Side-chain replacements in a nanobody against a YbjN domain protein

The target was a YbjN domain-containing protein from the Terrabacteria group, and the sequence used may be just one domain of it.

Target sequence: MCPISAPESKRLAIAEFITRANYGMMIGNFELDFSDGEIRYKTGIDVEGDKLTSALINHLVYANLTMMDEYLPGIRAVIENNVFPQDAIAQIEQ

The binder was a nanobody (VHH), whose three variable loops are called CDR1, CDR2 and CDR3.

Starting nanobody: QVQLQESGGGLVQAGGSLTLSCAVSGLTDSVLYTGWFRQAPGKEREFVAAIIWLNGNTYYTDSVKGRFTISRDNAKNTVFLQMNSLKPEDTAVYYCAASRRPVKPGLITASRVSYWGQGTQVTVSS

Here is the predicted structure of the unmutated complex.
């Protein structure tokens, strides 16, 4: 879960930012709820009936935290500093 | 605190095969991918192959596609690089790498690696 939400005036810019971030991601994707500005990173795996182990849960949690930590500065740049989404992505992915 | 220990390097003739192994130990829960980089004399470390922990998907640099295969044995926490149809251009020190930084395939670079092994020399003679 992202610690900040997109204000209405920034939701289209954030939609562009996460669309650019999501393209080509190895695991998971960002999502934006247009109704309230909530931003989250979603990872999922299919265990095919197997039990969800503590090791698997730990990796899912760390993947979520790491992806959010990696991209949060770009999200803040778009929301708080009026950085264009294309420029914010370029800064994160350099 | 992730430790990577490589083995399997050596001298092999062009057209031959070699398997590299990397034992991965320590606090591995935050590792998102493991893989291999290589460094030829006078060159920077370049990406070779990676395997994603969560889904097992694999990625390769173009020059090794179809010849190299990365795989993982979760029971032993070991990552393998099977190298077939070796060429003199494959001569390099090969490094096992692990990363906590979830990047796109085009962003798998040495600067984003979190942990390195010691390296193992692969020499392909003509």
């Amino acid at each position: 879960m992202c610690p900040i939400s997109a204000p209405e005036s920034k939701r289209l810019a954030i939609a562009e930012f996460i669309t650019r971030a999501n393209y080509g991601m190895m695991i998971g994707n960002f999502e934006l709820d247009f109704s309230d500005g909530e931003i989250r990173y979603k990872t999922g795996i299919d265990v095919e009936g197997d039990k969800l182990t503590s090791a698997l849960i730990n990796h899912l949690v760390y993947a979520n935290l790491t992806m959010m930590d990696e991209y949060l500065p770009g999200i803040r740049a778009v929301i708080e500093n009026n950085v264009f989404p294309q420029d914010a992505i370029a800064q994160i992915e350099q | 605190q992730v430790q990577l220990q490589e083995s399997g390097g050596g001298l092999v003739q062009a057209g031959g095969s070699l398997t590299l192994s990397c034992a991965v130990s320590g606090l591995t829960d935050s590792v998102l991918y493991t893989g291999w980089f290589r460094q030829a004399p006078g060159k920077e470390r370049e990406f070779v192959a990676a395997i994603i922990w969560l889904n097992g998907n694999t990625y390769y640099t173009d020059s090794v596609k179809g010849r190299f295969t990365i795989s993982r044995d979760n029971a032993k926490n070991t990552v393998f690089l099977q190298m077939n149809s070796l060429k003199p251009e494959d001569t390099a020190v090969y490094y096992c790498a692990a990363s906590r930084r979830p990047v796109k395939p085009g962003l798998i670079t040495a600067s984003r690696v979190s942990y390195w092994g010691q390296g193992t020399q692969v020499t392909v003679s003509s």

The site on the target comprised a helical face from A55 to Y71, a loop from Y23 to I27 with R20 and A21 just before it, T43 and I45, and the chain end from I92 to Q94. Numbering is sequential along each chain and follows no antibody scheme.

All structures and binding effects described here were computed, and none was measured. Each design made one or two replacements in the template, meaning the best nanobody up to that point, and was compared with it.

Design 1. A110P replaced a CDR3 alanine that had no lasting contact with the target. In the prediction, the variant behaved as a binder roughly equivalent to the template. The proline made no lasting contact either. Proline restricts the backbone, which this position apparently tolerated without benefit. The starting nanobody remained the template.

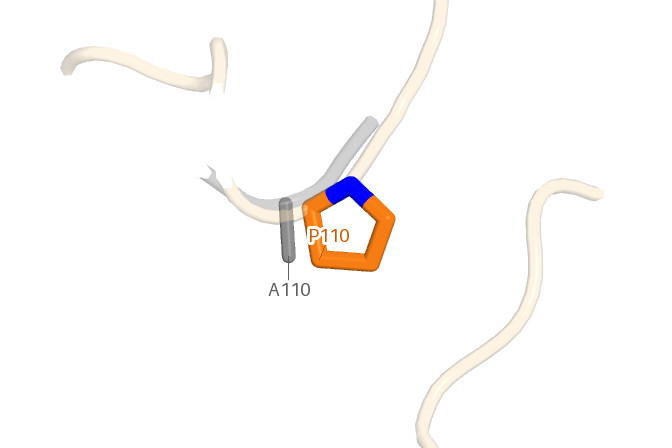
A110P, with no target residue near enough to draw; close-ups show the old side chain in gray, the new one in orange and target residues in blue. Each close-up shows one of several predicted models, with close polar atoms joined by dashes; some don't hold up in repeat predictions, and the text doesn't count them.

Design 2. I52N in CDR2 and I108Y in CDR3 replaced two isoleucines that lay against target M26. For this variant, binding was expected to be far weaker than the template's. The nanobody could not be placed reliably, so its contacts were unknown. A polar amide or a bulky ring may have disturbed the hydrophobic surroundings of the methionine, but either replacement could have been responsible. Neither was kept.

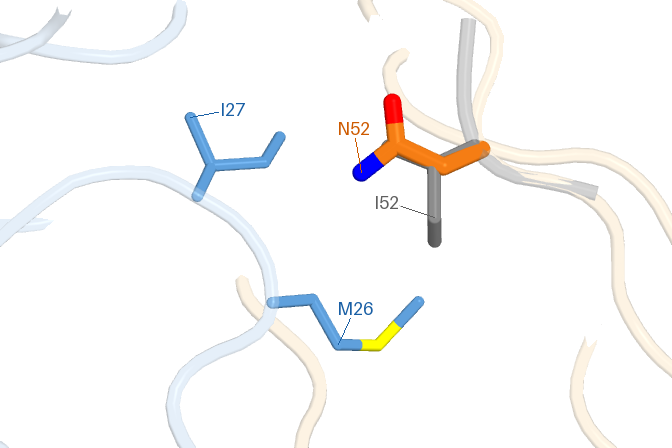
I52N with target M26 and I27.

Design 3. G106H gave a side chain to a CDR3 glycine that had no persistent target contact. Adding it was predicted to make binding tighter. The histidine only grazed target E93, which explained little of the gain. Glycine is unusually flexible, so replacing it may have steadied the loop between binder K104 and L107, both of which touched E93 at the start. This design became the template.

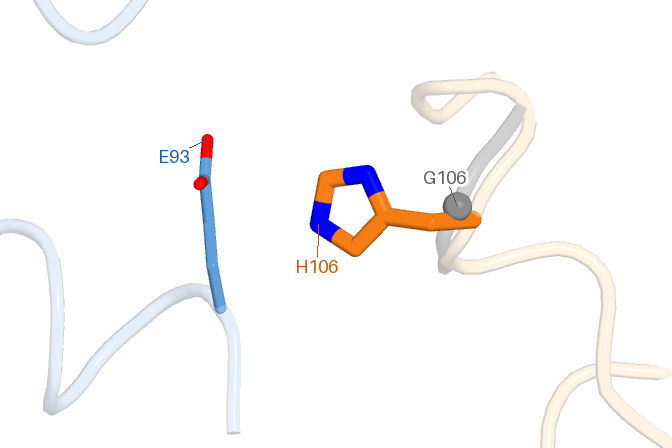
G106H with target E93.

Design 4. D29L replaced a CDR1 aspartate that rested against target N58 and hydrogen-bonded to it, while its backbone bonded to target H59. With this replacement, the complex was computed to be less stable. Leucine touched target N58, H59 and Y62, but those hydrogen bonds vanished, as did one from the backbone of binder T28 to H59. Nonpolar contact was probably a poor substitute for polar pairing here. The aspartate stayed.

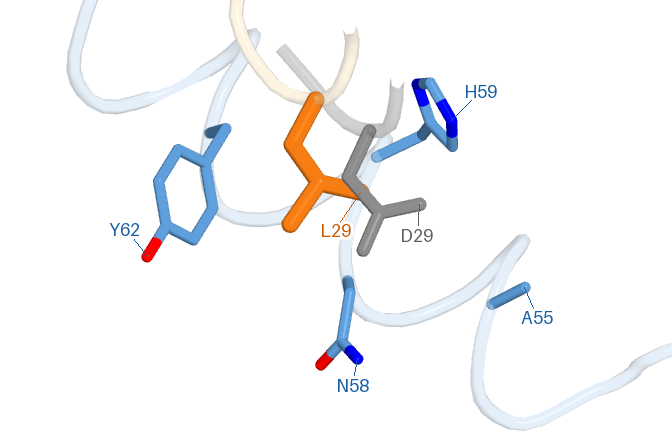
D29L with target A55, N58, H59 and Y62.

Design 5. P102F replaced a CDR3 proline lying against target T66 and M67. The modelled variant behaved as a binder about equal to the template. Phenylalanine met target M26 and I27 instead, while binder R112 lost its salt bridge to target E70 and its hydrogen bond to the backbone of target I92. Gains and losses may have cancelled, and the template was unchanged.

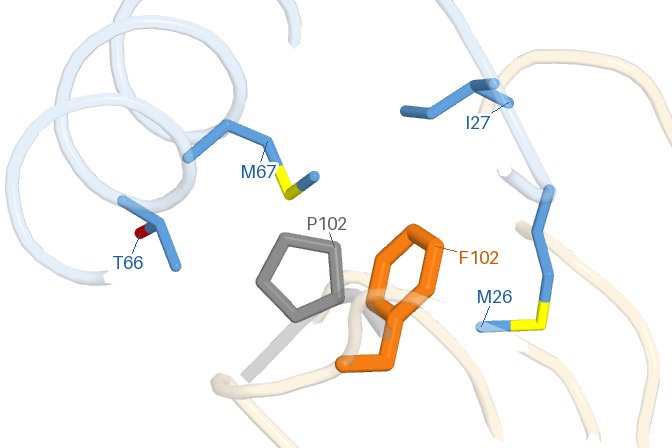
P102F with target M26, I27, T66 and M67.

Design 6. R101Y and K104T removed two positive charges from CDR3. R101 had formed a salt bridge with target E70. K104 had formed one with target E93, hydrogen-bonded to the target backbone at R20, A21 and Y23, and touched G24 and M25. We expected far weaker binding from this variant than from the template. No dependable bound arrangement emerged. Threonine is too short and lacks the charge to reproduce the lysine's interactions, although losing the arginine may also have mattered. Both replacements were dropped.

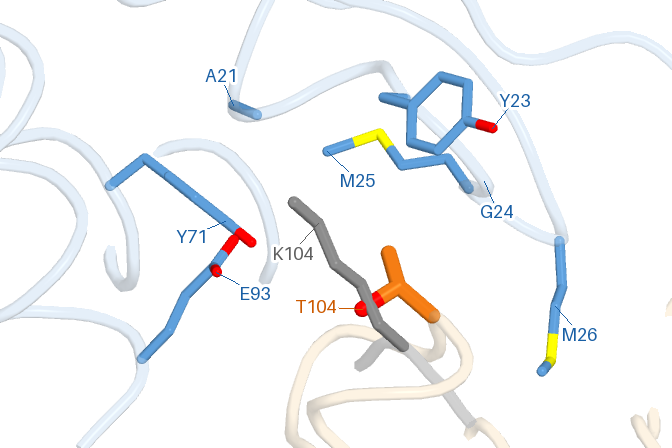
K104T with target residues including A21, Y23, G24, M25 and E93.

Design 7. Y59F in CDR2 and I108L in CDR3 altered two side chains that rested on target M26. Adding them was predicted to leave binding about the same. Both new residues still met the methionine, though binder R112 lost its bond to the backbone of target I92. The pair preserved an aromatic ring and an aliphatic chain, suggesting that the tyrosine hydroxyl and the exact branching mattered little. The template was retained.

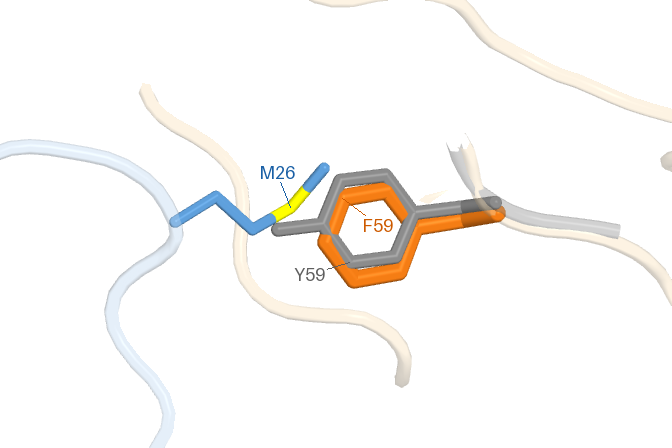
Y59F with target M26.

Design 8. P102A and A110P removed the CDR3 proline that contacted target T66 and M67 and introduced one at a position without lasting contact. Once the binder acquired both, the complex was predicted to be more stable. A102 only brushed target M26, I27 and M67, and P110 stayed clear, but binder V103 now settled against target E70 and Y71. The loop may have seated itself better. A110P alone had been neutral in an earlier template, but P102A was never tried alone, so the credit belonged to the pair. Both joined G106H in the new template.

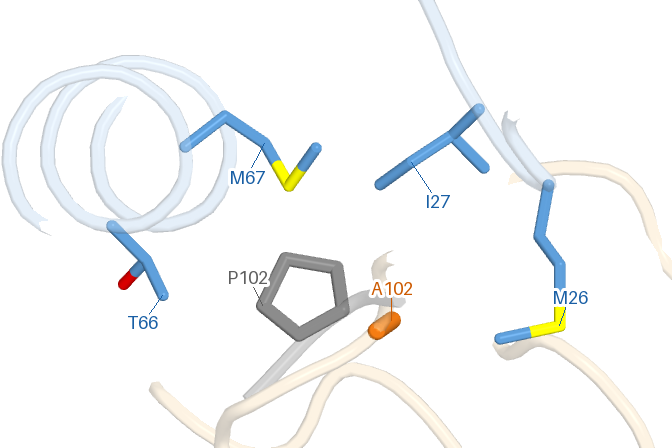
P102A with target M26, I27, T66 and M67.

Design 9. Y59I and I108D returned to the two binder residues from design 7, both in contact with target M26. The variant behaved in the calculation as a severely compromised binder. Neither new residue held on to the target. Binder A102 gained contact with target M67, but binder D29 left target Y62, and hydrogen bonds from binder V103 and K104 to the target backbone at M26 and R20, respectively, were lost. Removing a ring and placing a charge near the methionine probably disrupted its enclosure. The pair was discarded.

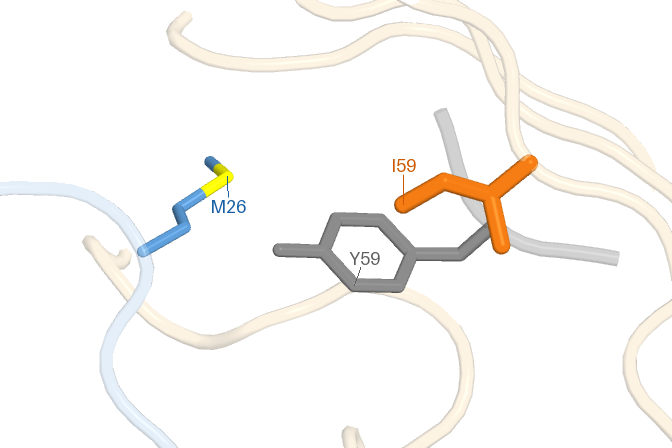
Y59I with target M26.

Design 10. Y59D in CDR2 and P105F in CDR3 also replaced residues touching target M26. For this variant, binding was expected to be weaker than the template's. D59 still reached the methionine, whereas F105 instead made a backbone hydrogen bond with target G24. Binder N57 and A102 gained contacts, but binder I108 left M26 and binder V103 left target E70 and Y71. The added polar bonds apparently did not repay the lost hydrophobic packing, and neither replacement was carried forward.

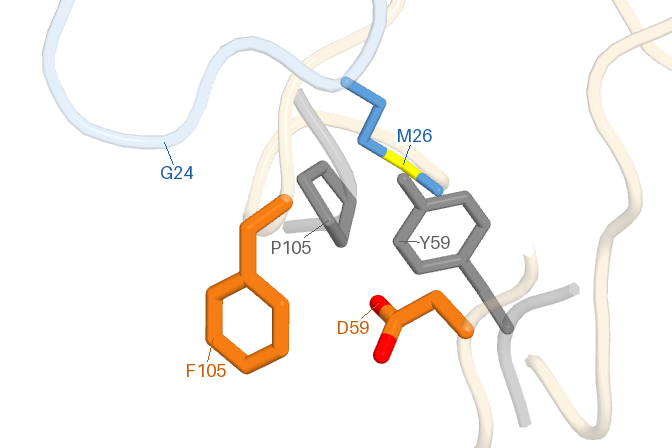
P105F and Y59D with target G24 and M26.

Design 11. D29V replaced the CDR1 aspartate that bonded to target N58 and touched Y62, and R100T shortened a CDR3 arginine that skimmed target T66. Together they were predicted to weaken binding. Valine touched target N58 and H59 and made a backbone bond to H59, but lacked the bond to N58. T100 still skimmed T66, and binder W53 lost target L56. The echo of design 4 pointed toward the missing aspartate, without clearing R100T. The template stood.

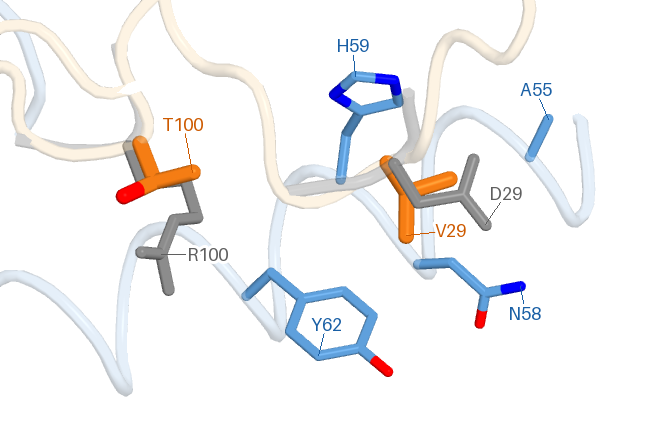
D29V and R100T with target A55, N58, H59 and Y62.

Design 12. V31L enlarged a CDR1 residue that lightly touched target H59, while W53Q replaced a CDR2 tryptophan lying across target L56 and H59. With both in place, the modelled complex was less stable. L31 remained marginal, and Q53 kept H59 but lost L56. A narrow, polar glutamine probably covered this helix less well than the broad indole ring, though V31L may have contributed. Neither was adopted.

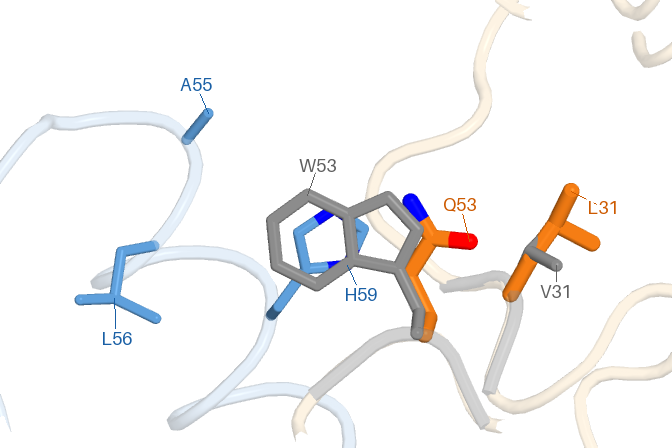
W53Q and V31L with target A55, L56 and H59.

Design 13. I52R and N57S changed two CDR2 residues, the first resting on target M26 and the second just reaching it. The variant was predicted to behave as a badly compromised binder. As in design 2, its position on the target was uncertain. Both designs had put a polar residue in place of binder I52, suggesting a need for hydrophobicity there, although each carried a second replacement. The template was kept.

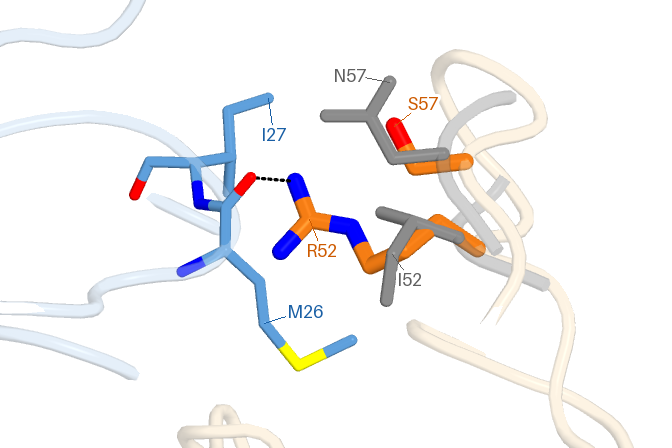
I52R and N57S with target M26 and I27.

Design 14. R101K and V103Y changed two CDR3 residues. R101 had formed a salt bridge with target E70, while V103 had touched target E70 and Y71 and shared a backbone hydrogen bond with target M26. We expected this variant to bind more strongly than the template. Y103 preserved the valine's interactions, and K101 touched E70 without a salt bridge. Binder Y33 gained target M26 and binder A102 gained target I27, while binder R112 lost its links to target E70 and I92. Better packing may have outweighed the lost ion pairs, but neither replacement was tested separately. Both entered the template.

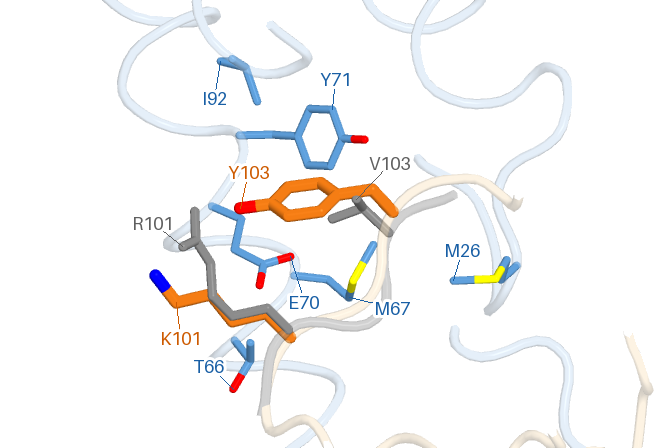
V103Y and R101K with target M26, T66, M67, E70, Y71 and I92.

Design 15. Y103W enlarged the new CDR3 tyrosine, which lay against target E70 and Y71 and bonded through its backbone to target M26. This replacement was predicted to make binding weaker. Tryptophan kept those interactions and added target M67, and binder L54 reached target I27. However, binder L32 and A102 lost I27, and binder Y33 lost M26. The larger ring probably shifted its neighbors away from the target loop. Tyrosine was retained.

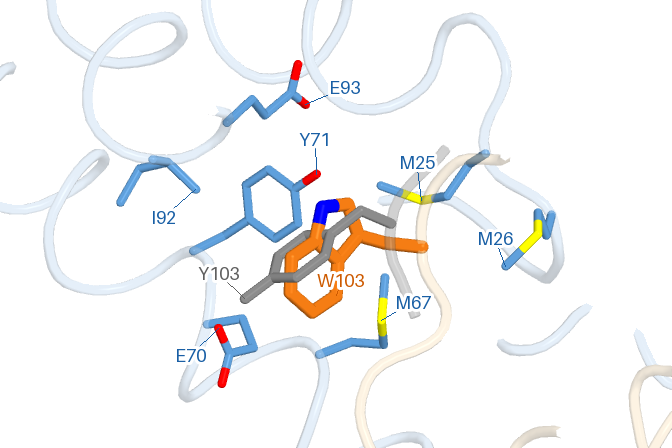
Y103W with target residues including M26, M67, E70 and Y71.

Design 16. R100N replaced the CDR3 arginine that brushed target Y62 and T66, alongside Y103W at the tyrosine contacting target M26, E70 and Y71. With this pair, the complex was computed to be less stable. N100 only grazed T66, and W103 kept its backbone bond to M26 but left E70 and Y71. Despite some gains elsewhere, binder L32 and Y33 again lost target I27 and M26, respectively. The tryptophan alone could have accounted for the decline, and the pair was set aside.

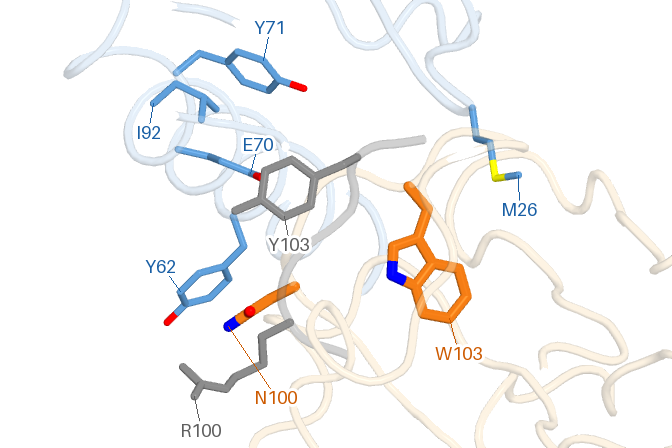
Y103W and R100N with target M26, Y62, E70, Y71 and I92.

Design 17. Y103W, at the same tyrosine beside target E70 and Y71, was combined with S114D at a CDR3 serine with no persistent contact. The predicted behavior was that of a compromised binder. D114 stayed off the target, and the contacts gained and lost matched design 15. The added negative charge evidently did not offset the tryptophan, so the template was unchanged.

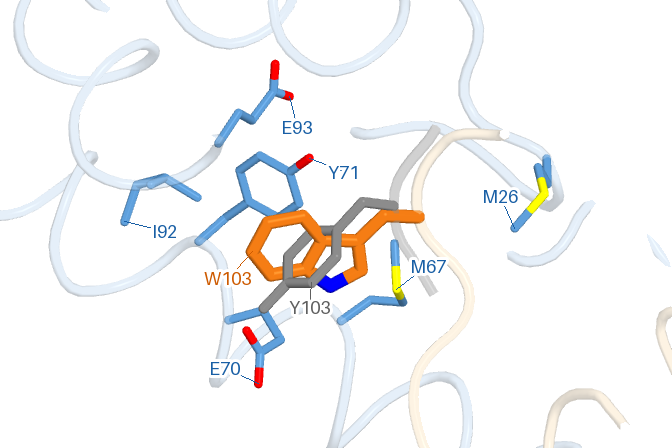
Y103W with target M26, M67, E70, Y71, I92 and E93.

Design 18. R112W replaced a CDR3 arginine that hydrogen-bonded to the backbone of target Q94. For this variant, binding was expected to be far weaker than the template's. Tryptophan also bonded to Q94, binder Y103 gained target M67, and binder I52 lost target I27. These modest changes did not explain so large a drop. Losing a positive charge near the acidic target residues E70 and E93 was one possible cause. The arginine stayed.

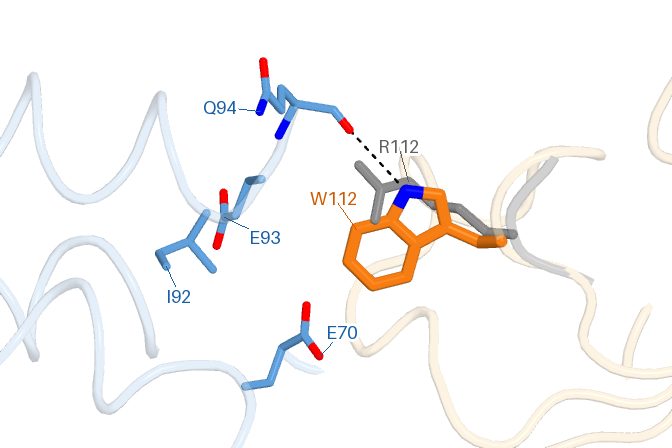
R112W with target E70, I92, E93 and Q94.

The best nanobody overall was design 14, carrying R101K, P102A, V103Y, G106H and A110P, all in CDR3. It was predicted to bind far better than the starting nanobody, with a confidently modelled interface.

Final nanobody: QVQLQESGGGLVQAGGSLTLSCAVSGLTDSVLYTGWFRQAPGKEREFVAAIIWLNGNTYYTDSVKGRFTISRDNAKNTVFLQMNSLKPEDTAVYYCAASRKAYKPHLITPSRVSYWGQGTQVTVSS

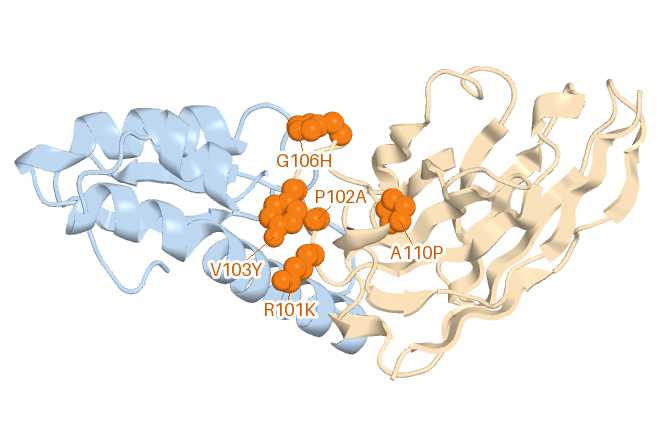
The whole final complex, with the target in pale blue, the binder in pale orange and side chains that differ from the start as orange spheres.

For this target, the predictions favored a largely hydrophobic enclosure of M26 and I27, supplied by binder L32, Y33, I52, Y59, A102, P105 and I108. Phenylalanine at 59 together with leucine at 108 was tolerated, whereas every pair that put a polar or charged residue at 52, 59 or 108 fared worse. Along the target helix, the favored arrangement had binder W53 and L54 covering the surface from A55 to L60, and an aspartate at binder position 29, rather than leucine or valine, bonding to target N58.

In CDR3, the predictions favored keeping K104, whose long, charged side chain reached both the target backbone and E93, and keeping R112 near the target's chain end. Salt bridges to target E70 appeared dispensable when tyrosine at binder position 103, accompanied by K101, lay against E70 and Y71. Histidine at 106 and the pairing of A102 with P110 were also favored, perhaps through loop shape. The replacements to avoid were tryptophan at 103 or 112 and combinations that loosened the binder's hold on target M26.